Student: The target is a Fur family transcriptional regulator from Nitrosophilus.

Target sequence: MGEIIELLKEKKLKATPQRLAILNYLNHKTHPTIEEIFEEIRKSFPSISLATIYKNINTLKDVGIVMELNPGGKLKYDININPHFHGVCEKCGNIEDFYDEDVIKACKDKLKKSMNKNIDRLNITLSMVCEKCAKA

Starting minibinder: GKYTVDINLRLLPNGEVPVKIKIEGDDEVEEIDVIARAENKSPDTLKVTFDKNGKIDLEIRLR

Predicted starting complex, target first:
């Protein structure tokens, strides 16, 4: 919870109860769709609209707190709080998180040196065929 | 400014790895497309060298 509040403050966003609920749910790493986020958040905010969920997600995405994933089919969402990257199975669409901080740091450092650009957000996606689909 | 970088890698059956890099910031958009090659196909790691000059090495742990 404190990490999420600090992340919002760093991006100069208000830590509204709705935003905290959305980000806390994303932190479960289930890679939910907008509809799944909506259904979960309604439990605590019964009057919330789907449009409000979209608005909050888009705001959080624009500042780099939320990542949008496209595994084929519906778009999915993740919180960008711990350095990680994603593997996406091109057969079944399953999304796996890989926590390799060294890869993320090396990529940021090399890009900064090579391009002289300050990198705020780095997203890495590896498309492959997962073990289950490879056996089929 | 500050930049957003999206790196998309696709591991093909022939060992080639198409890499797409999109860099956005300060009203600029730069896209880099390269084809790298997986150097070692161990069950645990995938080593990929890429940028438009082939100077970025990534060692990706798959497990």
């Amino acid at each position: 919870m404190g990490e999420i509040i600090e992340l919002l403050k760093e991006k100069k966003l208000k830590a509204t109860p709705q935003r905290l609920a959305i980000l806390n749910y994303l932190n479960h790493k289930t890679h939910p769709t907008i509809e799944e986020i909506f259904e979960e958040i309604r439990k605590s905010f019964p009057s919330i609209s789907l449009a409000t969920i979209y608005k909050n997600i888009n705001t959080l995405k624009d500042v780099g707190i939320v990542m949008e994933l496209n595994p084929g089919g519906k778009l999915k969402y993740d919180i960008n709080i711990n350095p990680h990257f994603h593997g996406v199975c091109e057969k079944c669409g399953n999304i796996e998180d890989f926590y390799d901080e060294d890869v993320i740091k090396a990529c940021k450092d090399k890009l900064k040196k090579s391009m002289n650009k300050n990198i705020d957000r780095l997203n890495i996606t590896l498309s492959m065929v997962c073990e289950k689909c490879a056996k089929a | 400014g500050k930049y957003t970088v999206d790196i998309n890698l696709r591991l093909l059956p022939n060992g080639e790895v198409p890499v797409k890099i999109k860099i956005e910031g300060d009203d600029e958009v730069e896209e880099i497309d390269v084809i790298a090659r997986a150097e070692n196909k161990s069950p645990d790691t995938l080593k990929v060298t890429f940028d438009k000059n082939g100077k970025i090495d990534l060692e990706i742990r798959l497990r």

Tutor: All the structures and outcomes here are computed predictions, and none is a measurement.

Student: What does I7L/I23V do? Binder I7 packs on target L122 and I124, and binder I23 on M115.

Tutor: Predicted affinity stays about level, so the starting design remains the current lead. L7 keeps its backbone hydrogen bonds to target N123 and T125 and its packing on I124, but leaves L122. V23 touches target M115 and K117. Similar hydrophobic side chains seem to be tolerated here.

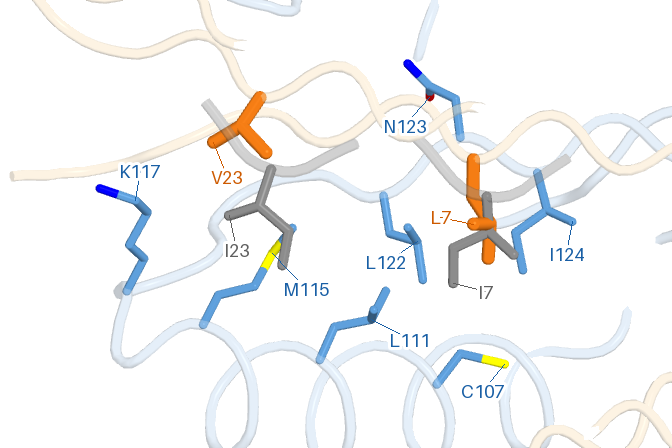
I7L/I23V near target M115, K117, L122 and I124, with old side chains gray, new ones orange and target residues blue. In every panel, a dashed line is a polar contact in that particular model; the text follows the consensus of the predictions, so the two can differ.

Student: And V5I/D6P? V5 packs on target L111, I119 and L122 and pairs its backbone with R121 and N123, while D6 hydrogen-bonds to N123.

Tutor: Predicted affinity falls. The binder docks differently, and neither new residue holds a steady contact. Proline lacks a backbone NH and fits poorly within a strand, so it probably disrupts the pairing of the binder's first strand with the target's, though V5I may contribute.

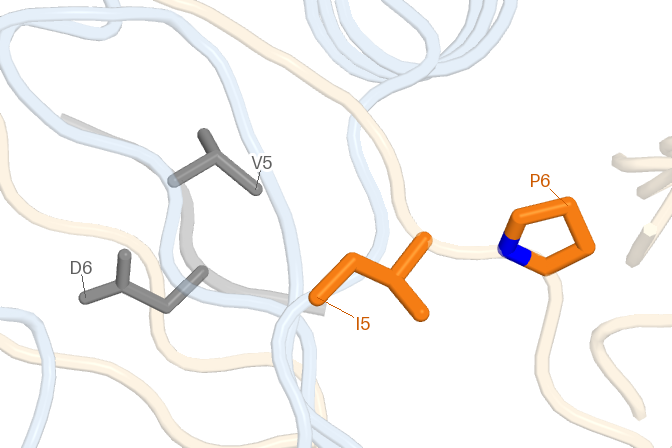
V5I/D6P, with no target residue near enough to be drawn.

Student: What about E24R/I60F? E24 has no stable contact, and I60 rests on target F85.

Tutor: Predicted affinity rises, and this becomes the current lead. R24 hydrogen-bonds to the backbone of target D62, while F60 touches V103 and I124 as well as F85. The ring plausibly fills that hydrophobic patch better, and arginine offers hydrogen-bond donors that glutamate lacks. Either swap could be responsible.

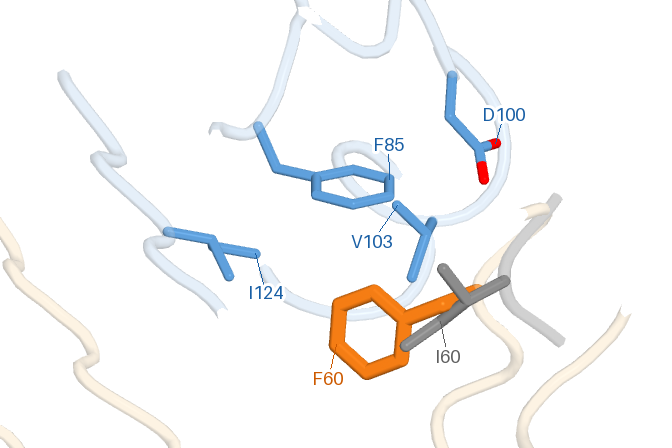
I60F beside target F85, D100, V103 and I124.

Student: How does L11N/R24K fare? L11 pairs its backbone with target S127 and packs on M128, and R24 has that bond to D62.

Tutor: There is a large fall in predicted affinity. The binder shifts, N11 only grazes target S127, K24 finds no steady partner, and binder R10 loses its salt bridge to target E90. Positive charge alone may be insufficient at position 24, but the two swaps can't be separated here.

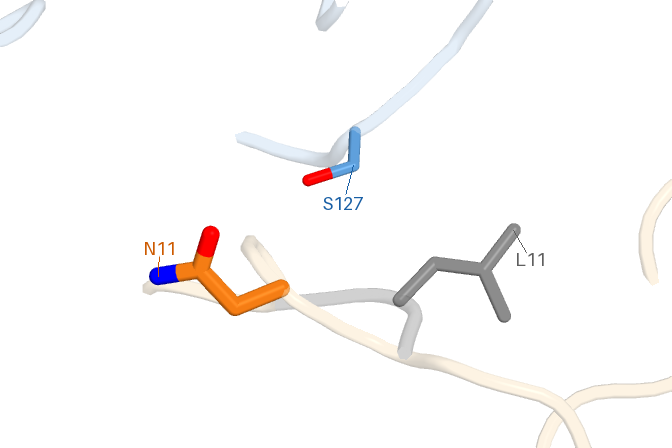
L11N near target S127.

Student: What happens with Y3F/L9I? Y3 packs on target K117 and makes backbone bonds to N118, D120 and R121. L9 pairs with T125 and S127.

Tutor: Predicted affinity hardly moves, and the current lead stays. F3 keeps all of tyrosine's contacts, suggesting the hydroxyl is dispensable. I9 preserves the pairing and adds packing on target L126, while binder R10 loses its contacts with target E90 and S127.

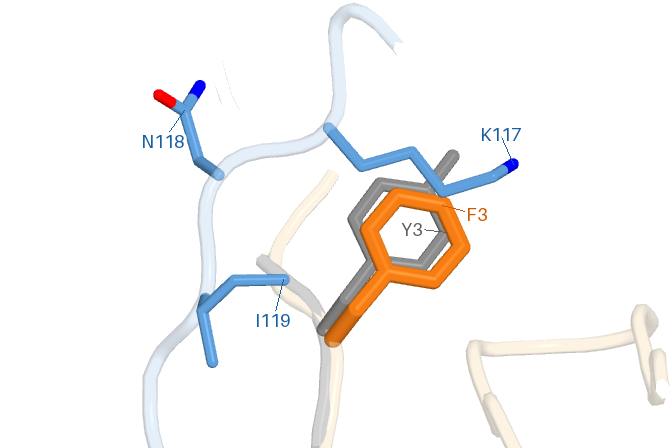
Y3F beside target K117, N118 and I119.

Student: And D6N/L9F? D6 hydrogen-bonds to target N123, and L9 has those backbone bonds to T125 and S127.

Tutor: This leaves predicted affinity essentially unchanged, so neither swap is kept. N6 still bonds to target N123, so the charge seems unnecessary. F9 keeps the pairing and packs on target I124 and L126, but binder L46 loses L126. The ring may simply trade one contact for another.

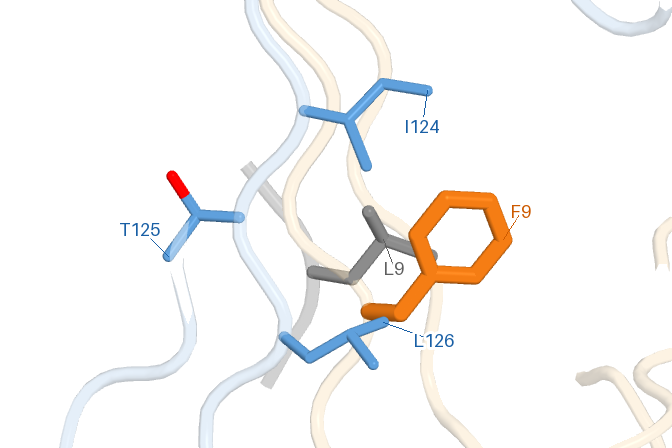
L9F beside target I124, T125 and L126.

Student: What comes of K2P/L11P? K2 packs on target D120, and L11 bonds to the S127 backbone and touches M128.

Tutor: Predicted affinity rises, making this the current lead. P2 still touches target D120, and P11 gives up leucine's contacts to pack on L126. Binder D57 gains a salt bridge to target K110, while binder R10 loses its bridge to E90. Both prolines sit in loops flanking the first strand and may stiffen its ends, although the contacts don't settle the cause.

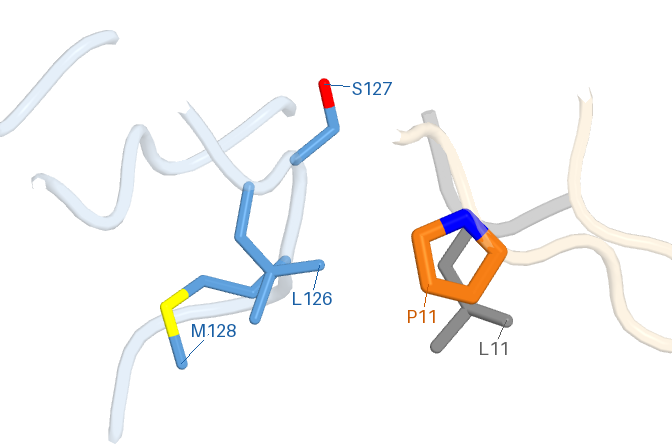
L11P near target L126, S127 and M128.

Student: How about I23K/R24E? I23 packs on target M115, and R24 now hydrogen-bonds to the backbone of target K61.

Tutor: Predicted affinity falls sharply, and no reliable binding arrangement emerges, so there are no new contacts to interpret. Lysine presumably suits the methionine poorly and may be repelled by target K117. Glutamate cannot donate arginine's hydrogen bond.

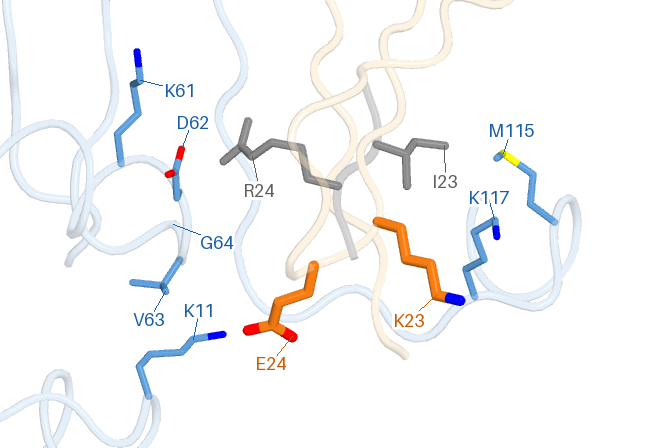
I23K/R24E overlaid on the earlier complex, near target K61, D62, M115 and K117.

Student: What does I7Y/D57Q give? I7 packs on target L122 and pairs with N123 and T125. D57 has a backbone hydrogen bond and a salt bridge to K110.

Tutor: A steep fall in predicted affinity. The binder settles in another arrangement, with Y7 against target F85 and F98 and Q57 making no lasting contact. Tyrosine may be too bulky for isoleucine's place, and neutral glutamine cannot form the salt bridge.

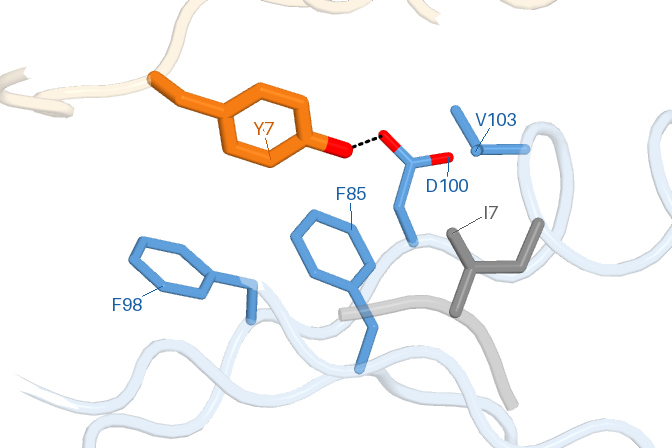
I7Y near target F85, F98, D100 and V103.

Student: And R24Y/K52F? R24 bonds to the target's K61 backbone, while K52 bonds to S114 through a backbone hydrogen bond and packs on M115.

Tutor: Here predicted affinity falls. The docking changes: Y24 pairs with target D120 and R121, and F52 packs on C107 and L111. The binder's second strand now takes a site that its first strand held, so these contacts probably replace the original ones rather than add to them.

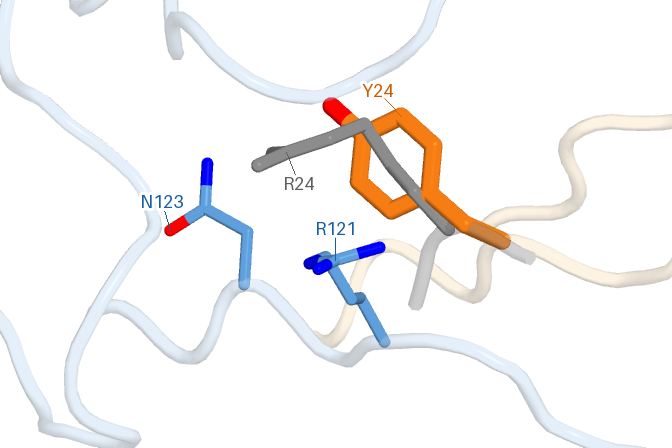
R24Y beside target R121 and N123.

Student: What about I56V/F60I? I56 touches target K110 and S114, and F60 packs on F85, V103 and I124.

Tutor: Predicted affinity falls a long way. V56 touches target L111 instead, I60 reaches only F85, and binder L58 loses target A106. Both side chains shrink, which likely loosens the packing. That fits a role for the ring at position 60, without isolating it.

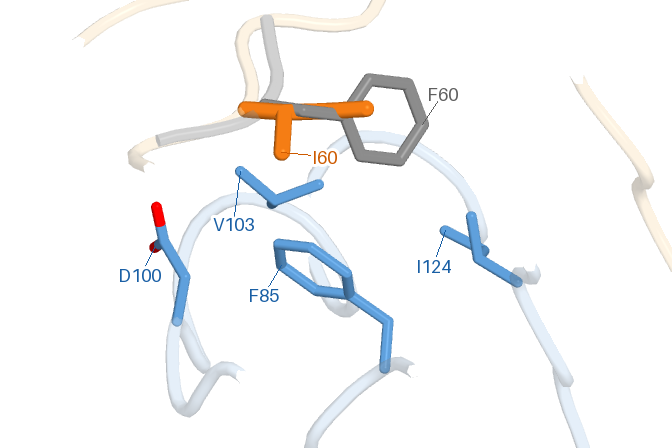
F60I beside target F85, D100, V103 and I124.

Student: How does N8E/K52L turn out? N8 only brushes target T125, and K52 contacts S114 and M115.

Tutor: Predicted affinity rises, and both swaps enter the current lead. E8 still only brushes target T125, and L52 keeps the same contacts as lysine, so the contacts don't explain the gain. Leucine may suit the methionine better, or a less positive binder may suit the nearby target lysines.

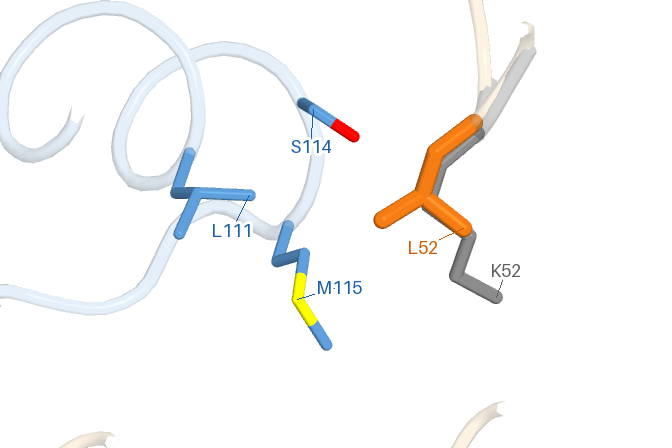
K52L beside target L111, S114 and M115.

Student: And L58R/F60W? L58 packs on target A106 and C107, and F60 on F85, V103 and I124.

Tutor: The predicted affinity falls heavily. R58 has no stable contact, and W60 leaves phenylalanine's partners for target C107. Backbone hydrogen bonds to target D100, K110 and S114 also disappear. A charge on this nonpolar helix face, an oversized ring, or both probably dislodge the binder's fifth strand.

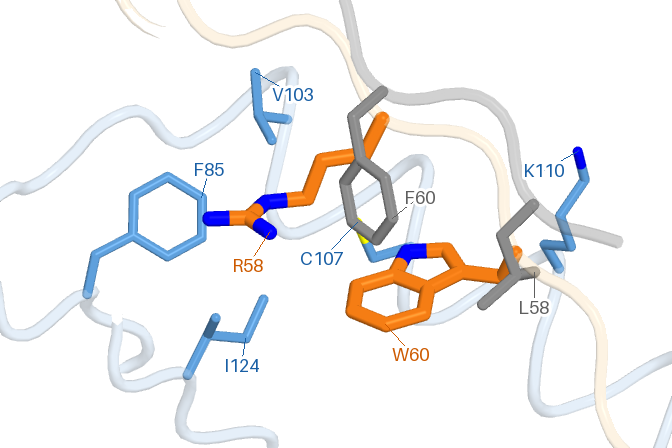
L58R/F60W near target F85, V103, C107, K110 and I124.

Student: What happens with P11N/E30I? P11 packs on target L126, and E30 makes only slight contact with M115 and K117.

Tutor: Predicted affinity holds roughly steady, and the current lead is retained. N11 hydrogen-bonds to target E90 and S127, and I30 packs on K117. Binder L12 picks up target L126 as binder L46 loses it. Asparagine evidently can fit at position 11, which points toward R24K as the trouble in L11N/R24K, albeit in a different background.

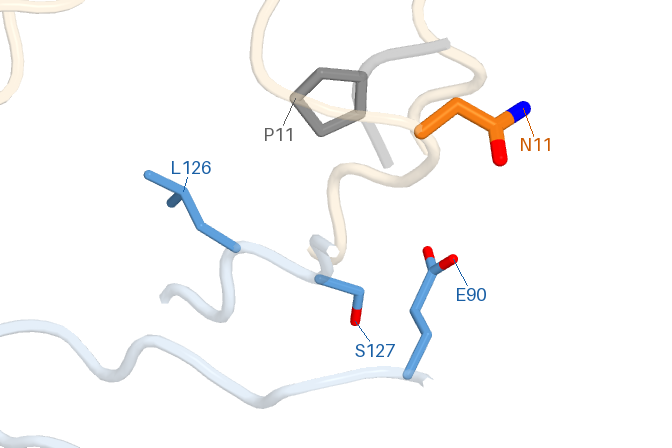
P11N near target E90, L126 and S127.

Student: What of Y3N/I7Q? Y3 packs on target K117 and bonds to the N118 and D120 backbone. I7 packs on L122 and I124 and pairs with N123 and T125.

Tutor: Predicted affinity takes a large fall. The binder sits differently, with N3 lacking a steady partner and Q7 against target E96. Backbone pairing probably needs support from side-chain packing, which these polar residues supply poorly.

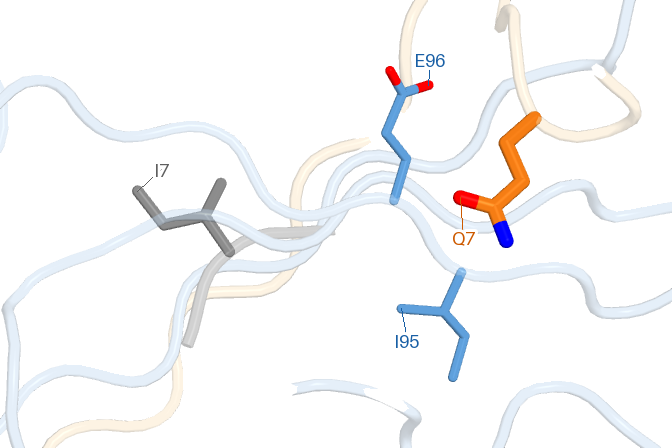
I7Q near target I95 and E96.

Student: And Y3F/R24E? Y3 has those contacts with target K117, N118 and D120, and R24 bonds to the K61 backbone.

Tutor: Predicted affinity falls substantially. In a different docking arrangement, F3 has no consistent contact, while E24 pairs with target D120 and R121 and forms a salt bridge to R121. Y3F was tolerated alongside L9I, so R24E is the likelier cause, even though the starting design docked with glutamate there.

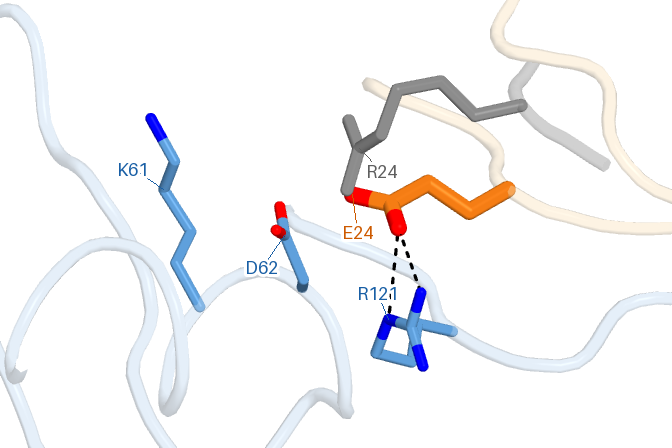
R24E with target K61, D62 and R121.

Student: How about I7L/R24T? I7 packs on target L122 and I124 and pairs with N123 and T125, while R24 bonds to the K61 backbone.

Tutor: Predicted affinity falls markedly. L7 keeps the pairing and target I124 but loses L122, just as in the neutral I7L/I23V design. T24 makes no steady contact. The likelier explanation is that threonine is too short to reach the target backbone as arginine does.

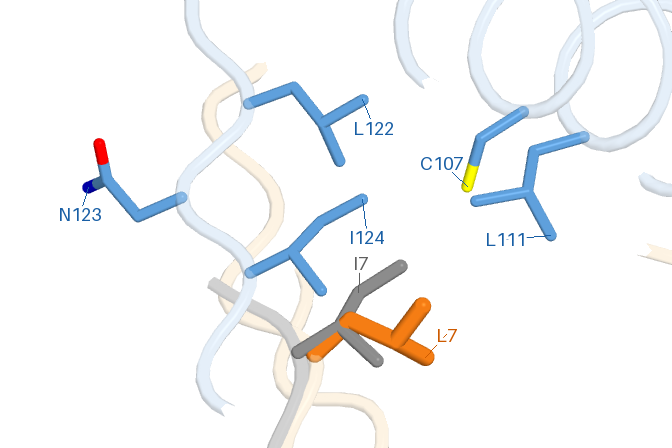
I7L beside target C107, L111, L122, N123 and I124.

Student: Which design is best overall?

Tutor: The one carrying K2P/N8E/L11P/E24R/K52L/I60F, whose predicted affinity is far above the start's and whose interface is modelled with confidence.

Its sequence: GPYTVDIELRPLPNGEVPVKIKIRGDDEVEEIDVIARAENKSPDTLKVTFDLNGKIDLEFRLR

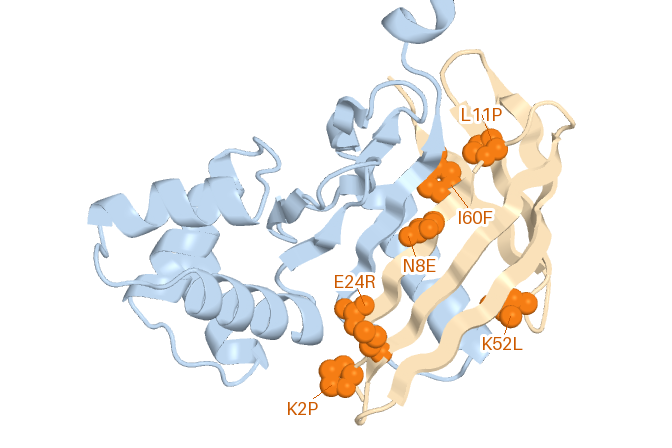
The whole final complex, with the target pale blue, the binder pale orange and the changed side chains as orange spheres.

Student: So what does this target want from a binder?

Tutor: The predictions favor a strand that pairs with the target's backbone from N118 to S127, through binder positions 3, 5, 7 and 9. They support an aromatic ring at 3 against target K117, and medium-sized hydrophobic side chains at 5 and 7 against I119, L122 and I124. Position 9 accepts several hydrophobic shapes, and the flanking loops accept proline.

On the other side, they favor binder F60 on target F85, V103 and I124, L58 on A106 and C107, and I56 and D57 at K110. Nonpolar residues at binder 23 and 52 suit target M115. Binder R24, reaching the target backbone at K61 or D62, looks especially worth keeping, since predicted affinity falls in every design that replaces it.

The predictions argue against proline within the pairing strand, polar or bulky residues at 7, charges at 23 or 58, and either isoleucine or tryptophan in place of F60. Because the swaps all come in pairs, each preference for a single position remains an inference.